# A nanobody against an archaeal J domain-containing protein

A tyrosine stood amid the lysines and arginines of a largely helical site on the target, a J domain-containing protein from Candidatus Altarchaeota.

Target sequence: MESDNFEQIDKARKSLNLGETATLKEIKEAYRELVKRYHPDRYKGRKKKEFEERMKEINKAYKLIMEYCENYRYSFTKKGVEDFYSKYMKGFQEDWMWGPGKENKEIKKDDYRGI

Starting nanobody: QVQLVESGGGLVQAGGSLRLSCAASGNIHNIVYAGWYRQTPGSQRELVATIIESGGTLAGNTNYVDSVKGRFTISGDNAKNTVYLQMSSLKPEDTAVYYCNLDDYDSRRDEVYEYWGQGTQVTVSS

That tyrosine, Y38, and the target's F51 offered aromatic surface to the binder's CDR1 and CDR2 loops, while acidic CDR3 residues paired with target R42 and K47. Numbering runs sequentially along each chain, and all changes were made in the binder. Every structure and binding outcome here was predicted by computation, with none measured experimentally.

## V32K, Y33Q and D103W

After V32K, Y33Q and D103W, the binder was predicted to hold the target far more loosely than the starting design, which remained the current lead. V32 had rested against target R37 and Y38, Y33 against K47 and F51, and D103 had formed a salt bridge with K47. No reliable pose emerged, but adding positive charge and removing an acid probably suited this basic surface poorly.

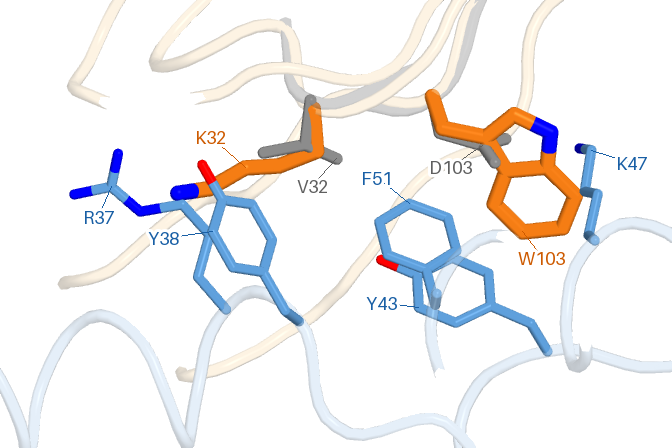
V32K and D103W overlaid on the earlier pose near target R37, Y38 and K47, with old side chains gray, new ones orange and target residues blue. These views use one predicted model apiece and draw its polar contacts as dashes; a bond that most other predictions lack is treated as absent in the text.

## G55M and T57N

With G55M and T57N in CDR2, predicted binding was on par with the current lead, and neither was kept. M55 preserved the backbone hydrogen bond to target N17 and added packing against K14 and N17, without evident benefit. Position 57 made no lasting contact either way.

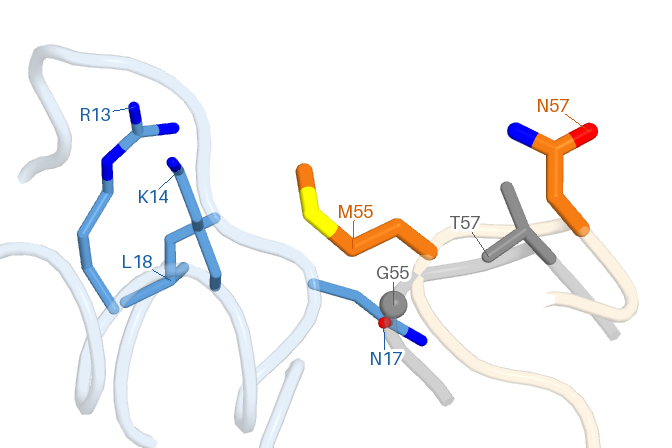
G55M and T57N near target K14 and N17.

## Y33N and S54G

For the binder carrying Y33N and S54G, modelled association was strongly disfavored, and the current lead stood. The changes removed the ring lying against target K47 and F51 and the hydroxyl bonded to target R54. The complex could not be placed with confidence, and either loss might have mattered.

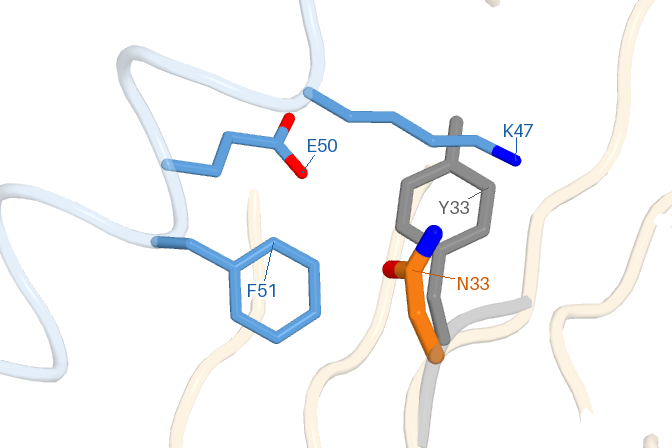
Y33N near target K47, E50 and F51.

## Y33E, I52N and D110Q

After Y33E, I52N and D110Q, the computed hold was far looser than the current lead's, and the variant was dropped. Y33 and I52 had both touched target F51, while D110 had paired with target R42. No dependable pose was found, though polar replacements would plausibly cover a phenylalanine poorly.

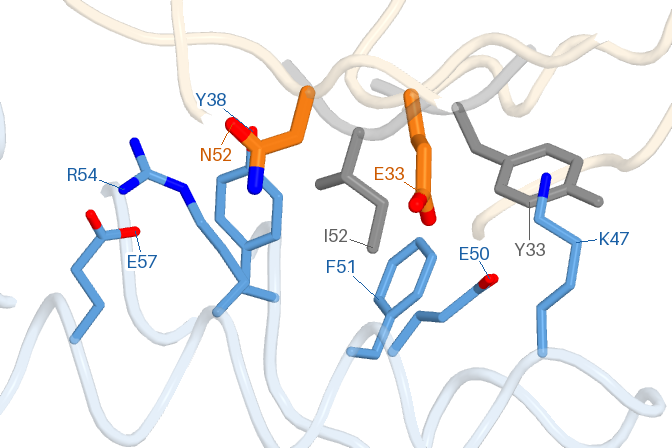
Y33E and I52N near target K47, E50, F51 and R54.

## S54Y, G56S and Y105T

The variant with S54Y, G56S and Y105T was expected to bind more loosely than the current lead and was set aside. Y54 retained a hydrogen bond to target R54 and lay against S15 and R54, while S56 found no steady partner. In CDR3, the small T105 only grazed target R37, where tyrosine had packed. Backbone hydrogen bonds to target N17 and R42 also disappeared, so scattered losses may have outweighed the new packing.

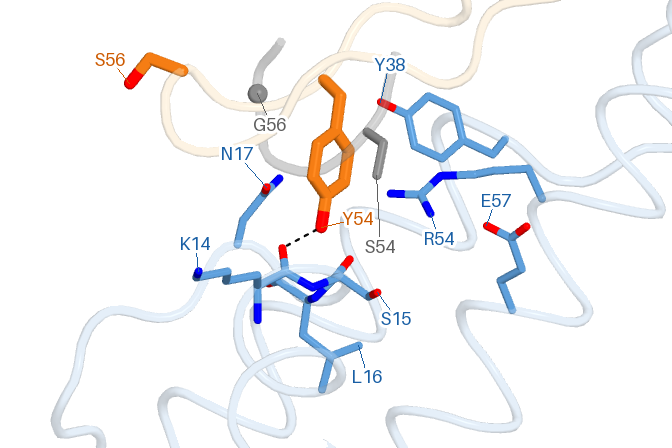
S54Y and G56S near target S15, N17 and R54.

## T57N and D110N

For the binder carrying T57N and D110N, predicted association matched the current lead, which was retained. N110 replaced the salt bridge to target R42 with a neutral hydrogen bond and kept the backbone bond, suggesting that the charge was dispensable. N57 remained unengaged.

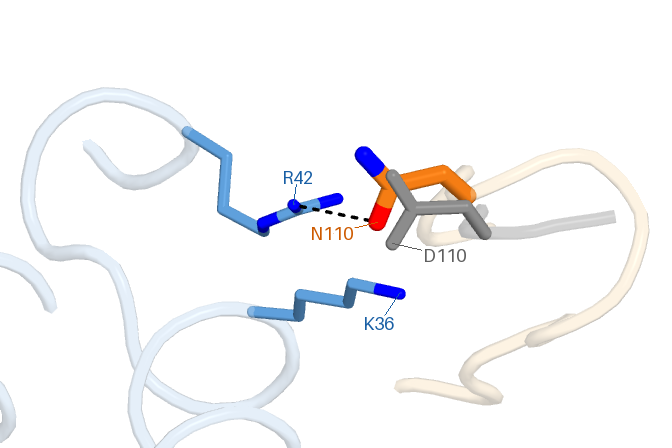
D110N near target K36 and R42.

## I52V, G56L and D103N

After I52V, G56L and D103N, the binder was modelled to hold about as tightly as the current lead, and the changes were not adopted. The smaller V52 kept isoleucine's partners and also met target Y38. N103 traded the salt bridge with target K47 for a hydrogen bond and touched Y43, while L56 made no stable contact. Hydrogen bonds from CDR2 to target R54 and N17 were lost, perhaps offsetting the gains.

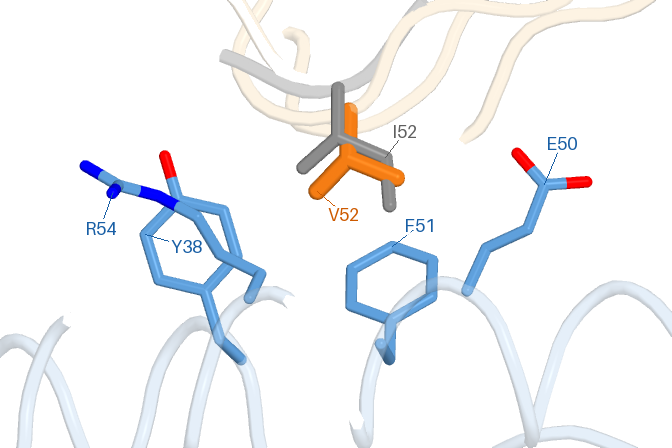
I52V near target Y38, E50, F51 and R54.

## T57N

T57N alone left predicted binding level with the current lead, which stayed in place. Neither threonine nor asparagine steadily engaged the target, consistent with a mild polar exchange outside the interface.

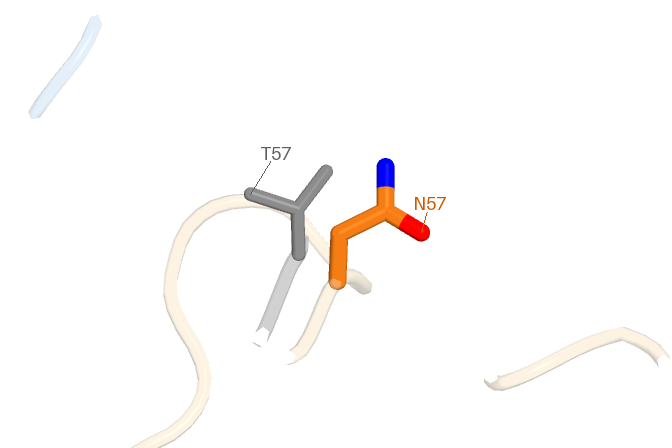
T57N, with no target residue close enough to be drawn.

## S54G, T57N and L58Y

For the binder carrying S54G, T57N and L58Y, computed association was favored, and this variant became the current lead. Where L58 had lacked a steady partner, Y58 lay against target S15, R54 and E57 and hydrogen-bonded to E57. G54 gave up serine's bond to target R54, and N57 merely brushed K14.

Elsewhere, binder Y33 gained a hydrogen bond to target E50, while binder E53 lost its salt bridge to R37 and a hydrogen bond to Y38. Tyrosine's reach and hydroxyl offered a plausible explanation for the gain, but L58Y was never tested alone.

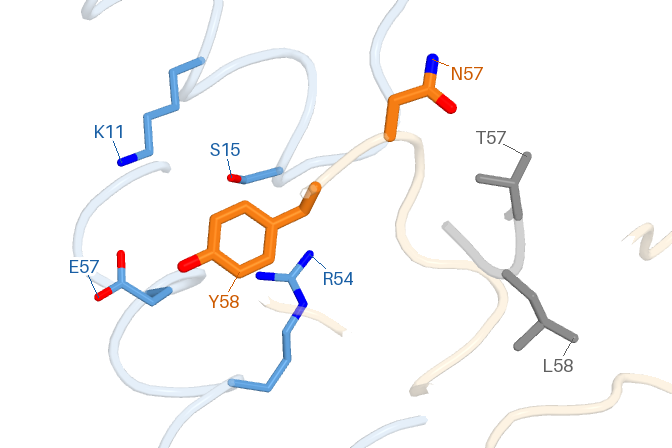
L58Y and T57N near target S15, R54 and E57, with the old binder overlaid on the new pose.

## I52L and N101A

After I52L and N101A, the predicted hold was looser than the current lead's, and both were discarded. L52 touched the same target residues as isoleucine, and A101 lost only a glancing contact with target K47. The contacts did not explain the decline.

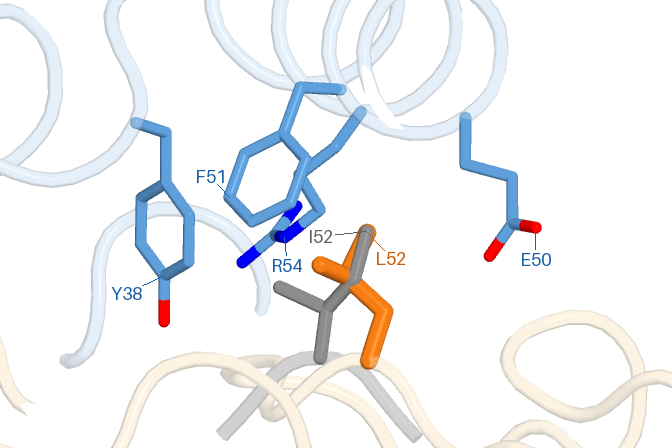
I52L near target Y38, E50, F51 and R54.

## G55M and D110N

The variant with G55M and D110N was expected to bind more tightly and became the current lead. Glycine had only skimmed target N17, whereas the long, flexible methionine settled against N17 and R37. N110 exchanged the salt bridge to target R42 for a hydrogen bond and packed against K36, and binder N30 gained a hydrogen bond to R37. Each change had earlier appeared in a neutral variant, so the benefit may have depended on their pairing or on the remodelled CDR2.

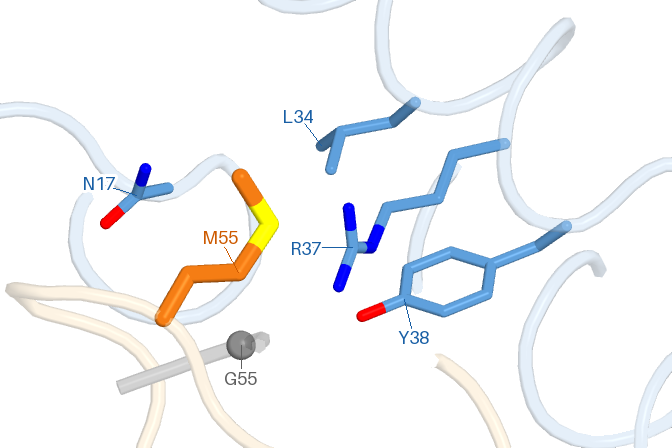
G55M near target N17, L34 and R37, with the old binder overlaid on the new pose.

## E53L

For the binder carrying E53L, modelled association was favored over the current lead, and the change was carried forward. Both residues bonded to target Y38 through the backbone. Binder N61 gained a hydrogen bond to target E57, while bonds to target N17 and K47 were lost, so the contacts gave no clear explanation. The glutamate had already lost its salt bridge, and leucine may have spared the cost of holding an unpaired charge near the interface.

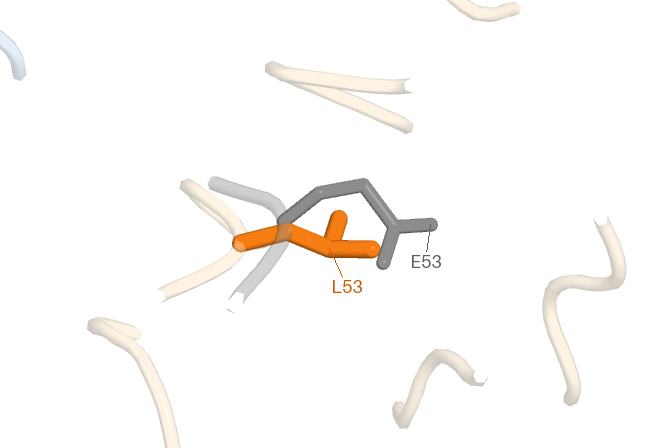
E53L, with no target residue near enough to be shown.

## Y33Q, Y105S and N110L

After Y33Q, Y105S and N110L, the binder was predicted to hold far more loosely than the current lead, which was kept. The changes removed one ring from target K47, E50 and F51, another from K36 and R37, and the amide bonded to R42. No trustworthy pose resulted. As with the earlier replacements of Y33, the accompanying changes prevented assigning the loss to that position alone.

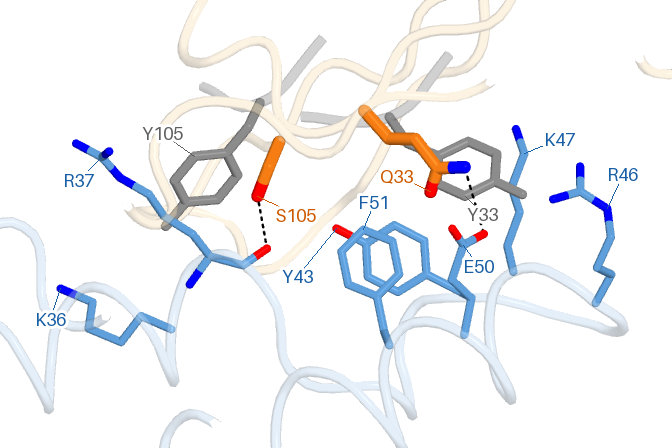
Y33Q and Y105S near target K36, R37, K47, E50 and F51.

## V32T and D103N

With V32T and D103N, computed binding was looser than the current lead's, and neither was retained. T32 kept contact with target Y38 and hydrogen-bonded to Y43, but lost valine's packing against R37 and F51. Neighboring CDR1 bonds to target R37 also vanished, and N103 again formed a hydrogen bond to K47 in place of a salt bridge. The earlier tolerance of D103N pointed toward the polar threonine as the cause, although the backgrounds differed.

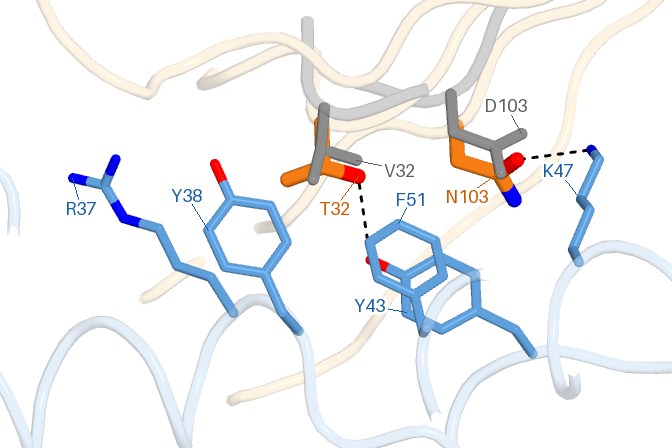
V32T and D103N near target R37, Y38, Y43, K47 and F51.

## I52L and V112I

For the binder carrying I52L and V112I, predicted association was disfavored, leaving the current lead unchanged. L52 kept contact with target Y38 and F51 but lost E50 and R54, while I112 added target Y43 to its contact with R42. CDR1 lost hydrogen bonds to target R37, although backbone bonds to Y38 and N17 appeared. Both variants containing L52 had fared worse while the one with V52 had held level, suggesting a preference for branching close to the backbone.

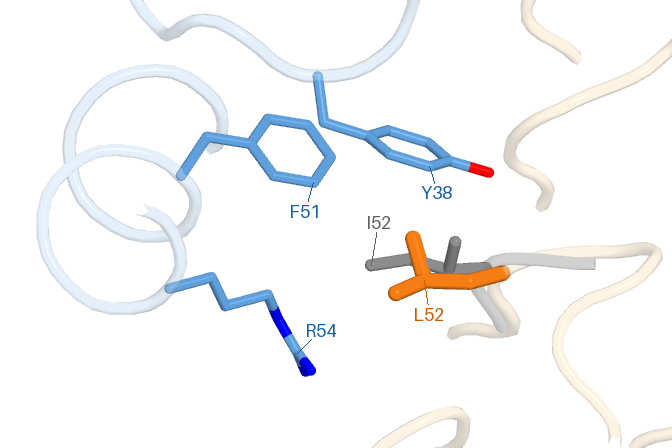
I52L near target Y38, F51 and R54, with the old binder overlaid on the new pose.

## E53L, S54G, G55M, T57N, L58Y and D110N together

The best design carried these six changes. Its predicted binding was far better than the starting nanobody's, and its interface was modelled with moderate confidence.

Final sequence: QVQLVESGGGLVQAGGSLRLSCAASGNIHNIVYAGWYRQTPGSQRELVATIILGMGNYAGNTNYVDSVKGRFTISGDNAKNTVYLQMSSLKPEDTAVYYCNLDDYDSRRNEVYEYWGQGTQVTVSS

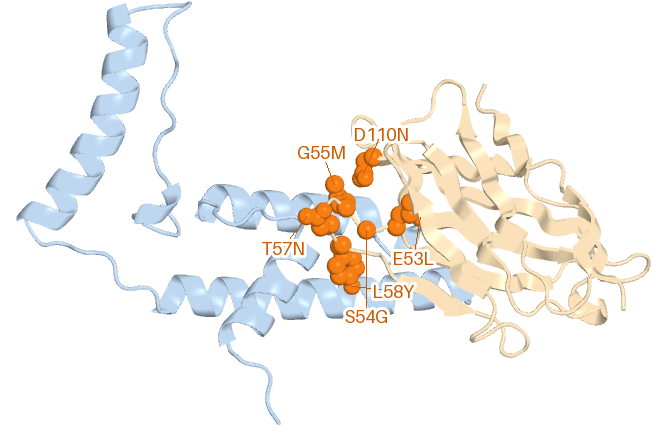
The whole final complex, with the target pale blue, the binder pale orange and the changed side chains as orange spheres.

## What the predictions favored

The predictions favored a nonpolar center over target Y38 and F51, built from binder V32, Y33 and a β-branched residue at 52. In CDR2, they preferred leucine to glutamate at 53 and, alongside other changes, methionine at 55 against target N17, L34 and R37 and tyrosine at 58 reaching target R54 and E57. In CDR3, Y105 covered target K36 and R37, while polar residues at 103 and 110 met target K47 and R42, with a neutral amide sufficient at 110.

Designs that replaced Y33 or Y105 with smaller polar residues, made position 32 or 52 polar, or placed leucine at 52 were all predicted to bind less well, though each carried other changes too. For all its charge, this site appeared to reward close packing bordered by hydrogen bonds, even at the cost of some salt bridges.